Nanobody design against a DUF2007 domain-containing protein

The target was a DUF2007 domain-containing protein from Alcaligenaceae: MVPVYTPKSEPETAVIVALMEAYGIAYFMQGGAFGTMYPGPVSNSLNARTLMVEDDQAELARELLRPFL

The starting nanobody, numbered sequentially along its chain, was: QVQLVESGGGLVQAGGSLRLSCAASGLTISNKTLGWFRQAPGKEREFVAAITWDGITYYADSVKGRFTISRDNSKNTQYLQMNSLKPEDTAVYYCAAIELLDYPYGRYRVYWGQGTQVTVSS

All structures and effects described here came from computational prediction, and none was checked by experiment.

Round 1. Two CDR3 replacements were made, I98Y and Y103I. I98 lay against the target's A14 and A18, while Y103 only grazed its E10 and R49. Predicted affinity was lower, and no reliable binding pose emerged. Tyrosine may have been too bulky for the helix surface at those alanines, though the two effects could not be separated.

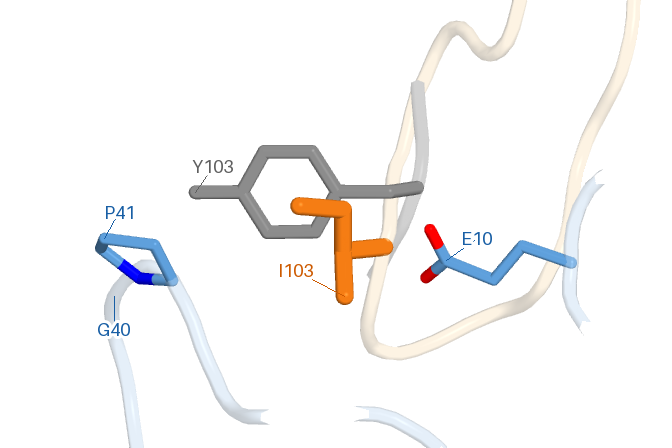
Y103I beside target E10, G40 and P41, with the old side chain gray, the new one orange and target residues blue. The close-ups each come from a single predicted structure, whose polar contacts are dashed; the description keeps to bonds found in a majority of the models.

Round 2. L100S and V110I altered CDR3, where L100 brushed target E10 and V110 rested on target A18 and E21. The modelled interaction was about as strong as before. S100 hydrogen-bonded to E10 and I110 kept valine's partners. The binder's Y103 settled against E10 while its F47 left target F68, so gains and losses may have cancelled.

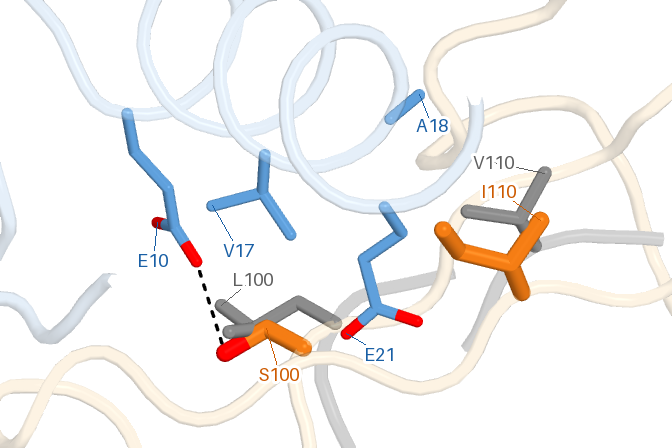
V110I and L100S with target E10, V17, A18 and E21.

Round 3. T52E replaced a CDR2 residue touching target P11, and V110Y replaced the valine over target A18 and E21. The modelled interaction got weaker, with no dependable pose. An added charge near the target's acidic E10 and E12, or a large ring against its helix, could have been responsible.

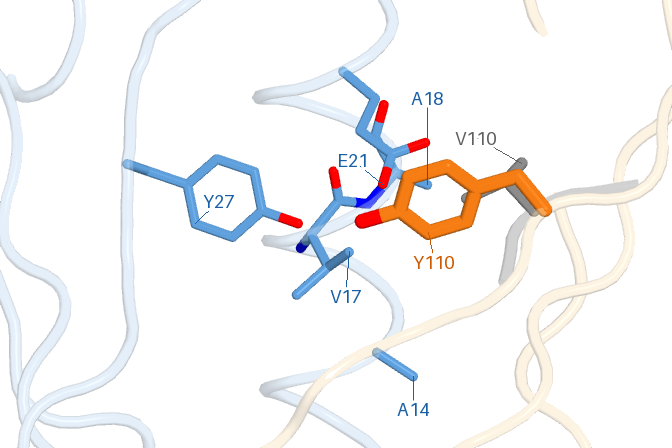
V110Y, laid onto the earlier pose, near target A14, V17, A18 and E21.

Round 4. Y58W was paired with P104L. Y58, in CDR2, hydrogen-bonded to target E12 and packed against E12, V15 and F68; the backbone of P104, in CDR3, bonded to target R49. Predicted affinity hardly moved. W58 touched P11, E12 and V15 without the hydrogen bond, and some packing was lost elsewhere. L104 kept the R49 bond, which did not need proline's side chain.

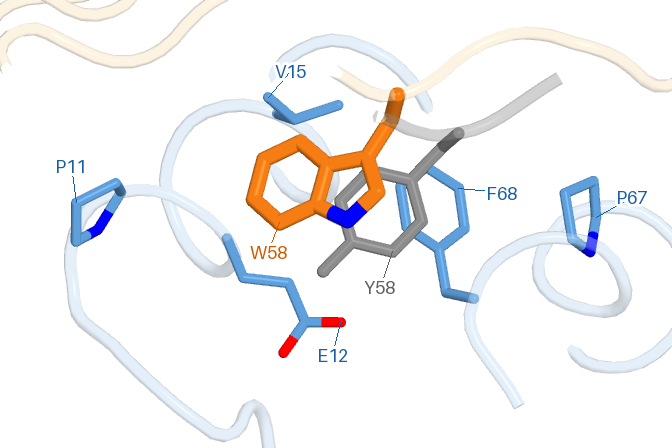
Y58W among target P11, E12, V15, P67 and F68.

Round 5. Y58W was tried again, now with T52A at the contact with target P11. The modelled interaction held steady. A52 still met P11, and W58 covered P11, E12, V15 and F68. A small residue seemed sufficient at 52, and the hydrogen bond from 58 appeared dispensable.

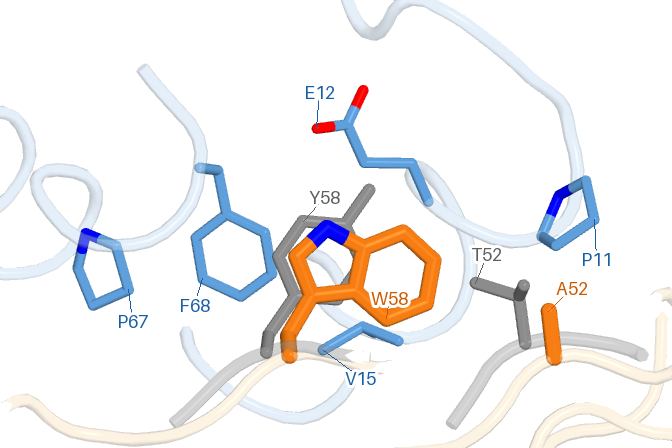
Y58W and T52A with target P11, E12, V15, P67 and F68.

Round 6. T52Y and I98L changed the residues facing target P11 and the A14/A18 pair, respectively. Predicted affinity came out lower, and the pose was uncertain. Since alanine had been tolerated at 52, crowding by tyrosine was plausible, but leucine's different branching might also have spoiled the fit at 98.

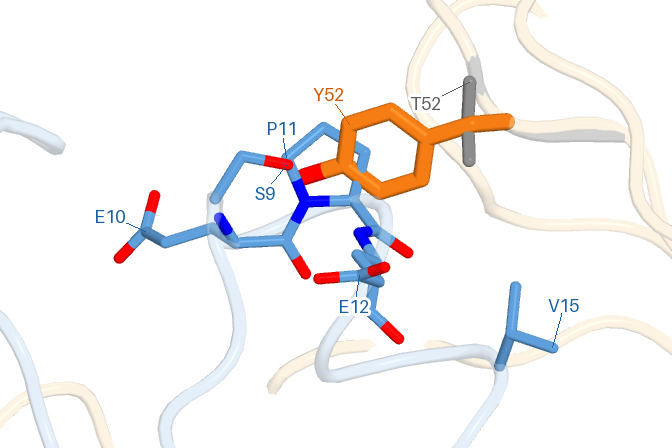
T52Y, laid onto the earlier pose, near target E10, P11, E12 and V15.

Round 7. I98H and Y103N revisited the isoleucine on target A14 and A18 and the tyrosine skimming target E10 and R49. The result was a weaker modelled interaction without a settled pose. Every replacement of I98 had now accompanied a decline, suggesting that isoleucine suited this nonpolar patch, although none was tested alone.

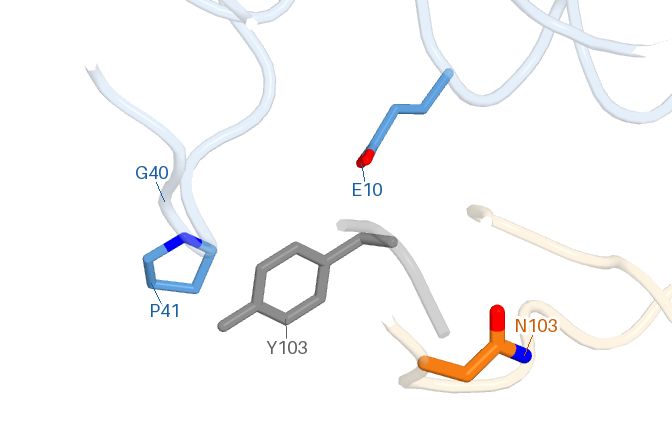
Y103N, laid onto the earlier pose, beside target E10, G40 and P41.

Round 8. Y59F removed the hydroxyl from a CDR2 residue that scarcely reached target P67. Predicted affinity was essentially unchanged. F59 made no lasting contact with the target, as expected for a position at the margin.

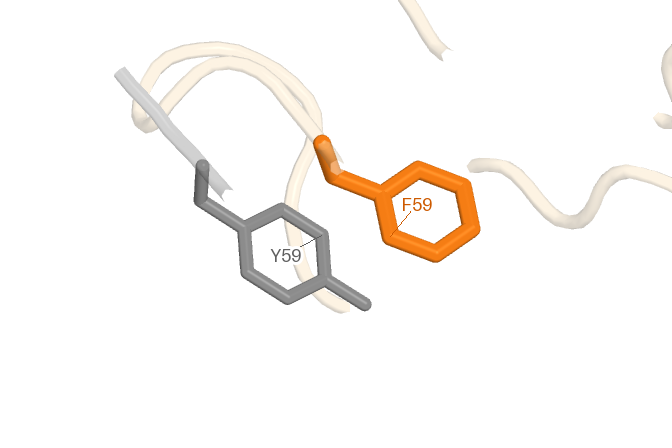
Y59F, with no target residue close enough to be drawn.

Round 9. T33I was combined with D54W. T33, in CDR1, hydrogen-bonded to the backbone of target P11 and touched A14 and V15; D54, in CDR2, leaned on P11. The modelled interaction weakened, and the nanobody could not be placed reliably. Both replacements added bulk near P11, where space may have been limited.

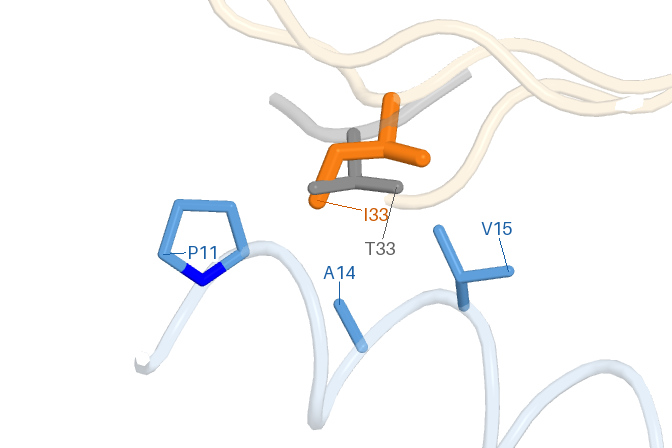
T33I facing target P11, A14 and V15.

Round 10. T33I, at the same site by target P11, A14 and V15, was joined by R107G in CDR3, where the arginine had no consistent target contact. Predicted affinity was again lower, with no trustworthy pose. The shared isoleucine was the likelier cause, though glycine could have loosened the loop.

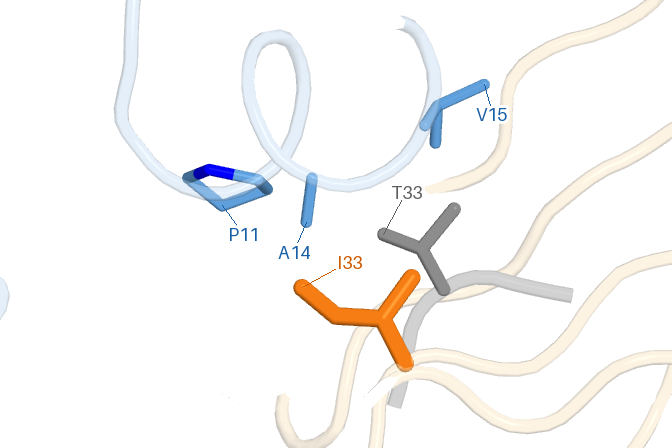
T33I with target P11, A14 and V15.

Round 11. T33A and Y103S shortened the threonine bonded to target P11 and the tyrosine grazing target E10 and R49. The modelled interaction got stronger, and this design became the template. A33 only brushed P11, A14 and V15, while the backbone of S103 bonded to R49. The binder's F47 and Y58 stopped packing against target F68 and E12, respectively. Smaller side chains may have eased the fit, which would implicate bulk, more than the lost hydrogen bond, in the T33I results.

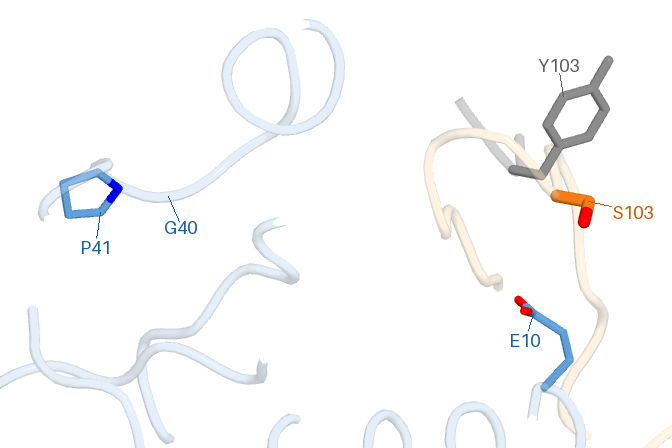
Y103S beside target E10, G40 and P41.

Round 12. P104G and V110T were made on the new template, in which the P104 backbone bonded to target R49 and V110 touched target A18. Predicted affinity was higher, and both were carried forward. G104 retained the bond, T110 lightly touched A18 and E21, and the binder's F37 lost contact with A18. These contacts did not explain the gain; glycine may have let the loop relax.

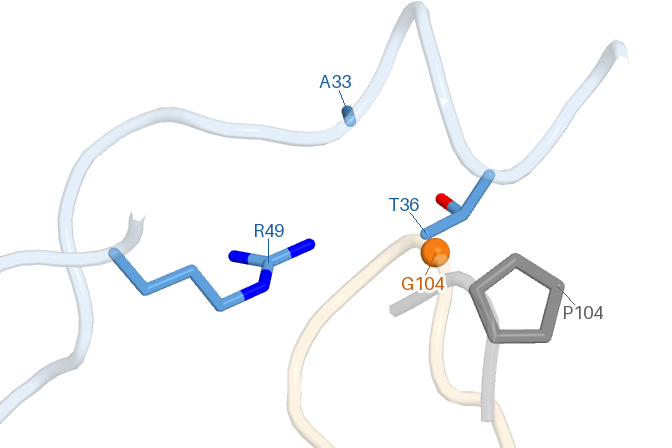
P104G with the target's A33, T36 and R49.

Round 13. Y58L and Y108Q removed aromatic rings from CDR2 and CDR3. Y58 now lay on target F68, and Y108 on target T13, A14 and V17. The modelled interaction became much weaker, and no convincing pose remained. Polar glutamine may have suited that largely nonpolar patch poorly, or leucine may have covered F68 less well.

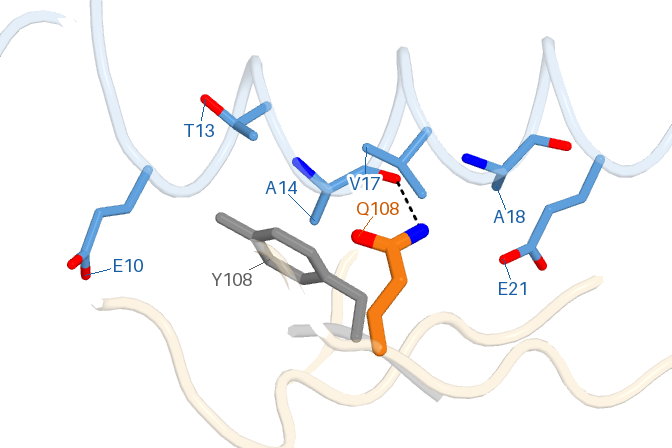
Y108Q near target T13, A14, V17 and A18.

Round 14. Y108V alone replaced the tyrosine over target T13, A14 and V17. Predicted affinity was far higher, making this design the template. V108 packed against A14, V17 and A18. The binder's L100 gained contact with A14, and its S103 exchanged the R49 bond for packing on target E10. A compact hydrophobic side chain probably fitted the helix more closely and let the rest of CDR3 settle.

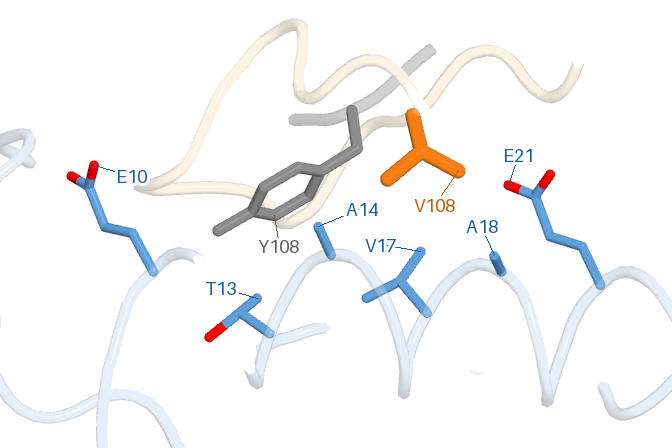
Y108V over target T13, A14, V17 and A18.

Round 15. D54K reversed the charge of a residue touching target P11, and V108G removed the side chain on target A14, V17 and A18. Predicted affinity was much lower. K54 scarcely reached P11 and G108 only skimmed V17 and E21, although the binder's Y58 gained contact with target V15. Losing valine's packing was the likely main cause, but lysine may have contributed.

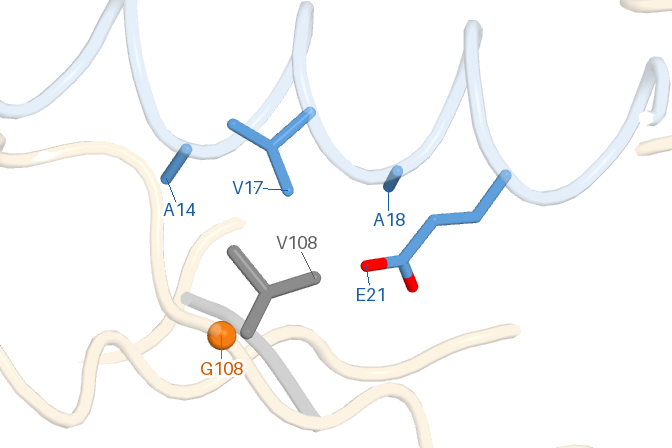
V108G opposite target A14, V17, A18 and E21.

Round 16. Y58R and G104Y replaced the tyrosine on target P67 and F68 and the glycine whose backbone bonded to target R49. The modelled interaction got weaker. R58 kept both partners and added a hydrogen bond to the P67 backbone, while Y104 bonded to and packed against R49. The contacts offered no explanation, though holding a charge against nonpolar residues or stiffening the loop may have been costly.

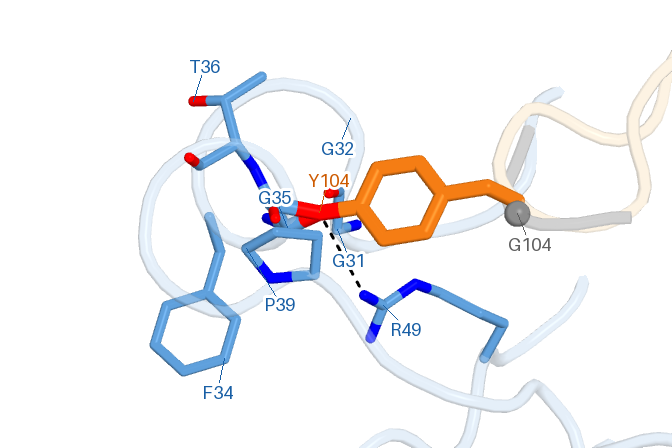
G104Y near target F34, T36, P39 and R49.

The best design was that of round 14, carrying T33A, Y103S, P104G, Y108V and V110T. Its interface was modelled with confidence, and its predicted affinity was far higher than at the start.

Final sequence: QVQLVESGGGLVQAGGSLRLSCAASGLTISNKALGWFRQAPGKEREFVAAITWDGITYYADSVKGRFTISRDNSKNTQYLQMNSLKPEDTAVYYCAAIELLDSGYGRVRTYWGQGTQVTVSS

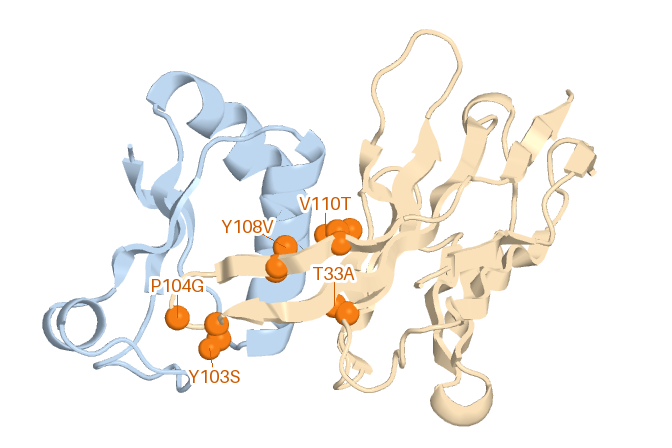
The final complex, with the target pale blue, the binder pale orange and side chains that differ from the start as orange spheres.

The predictions favored close, mostly nonpolar packing along the target helix from E10 to Y23. Binder I98 and V108 covered target A14, V17 and A18, with valine at 108 the only gain traced to a single replacement. Framework F37, F47 and W112 covered target L19, A22 and Y23, while binder A50 met V15 and residues 52 to 54 met P11. Around this core, binder Y58 lay on target P67 and F68, D61 formed a salt bridge with R66, S103 bonded to E10, and the G104 backbone bonded to R49.

On the evidence of paired replacements, the predictions also favored small residues at binder positions 33, 52, 103 and 104, modest size at 110, an aromatic ring at 58, and keeping I98 and D54. They argued against added bulk near target P11, glutamine or glycine at 108, and counting on extra hydrogen bonds, which did not reliably raise predicted affinity.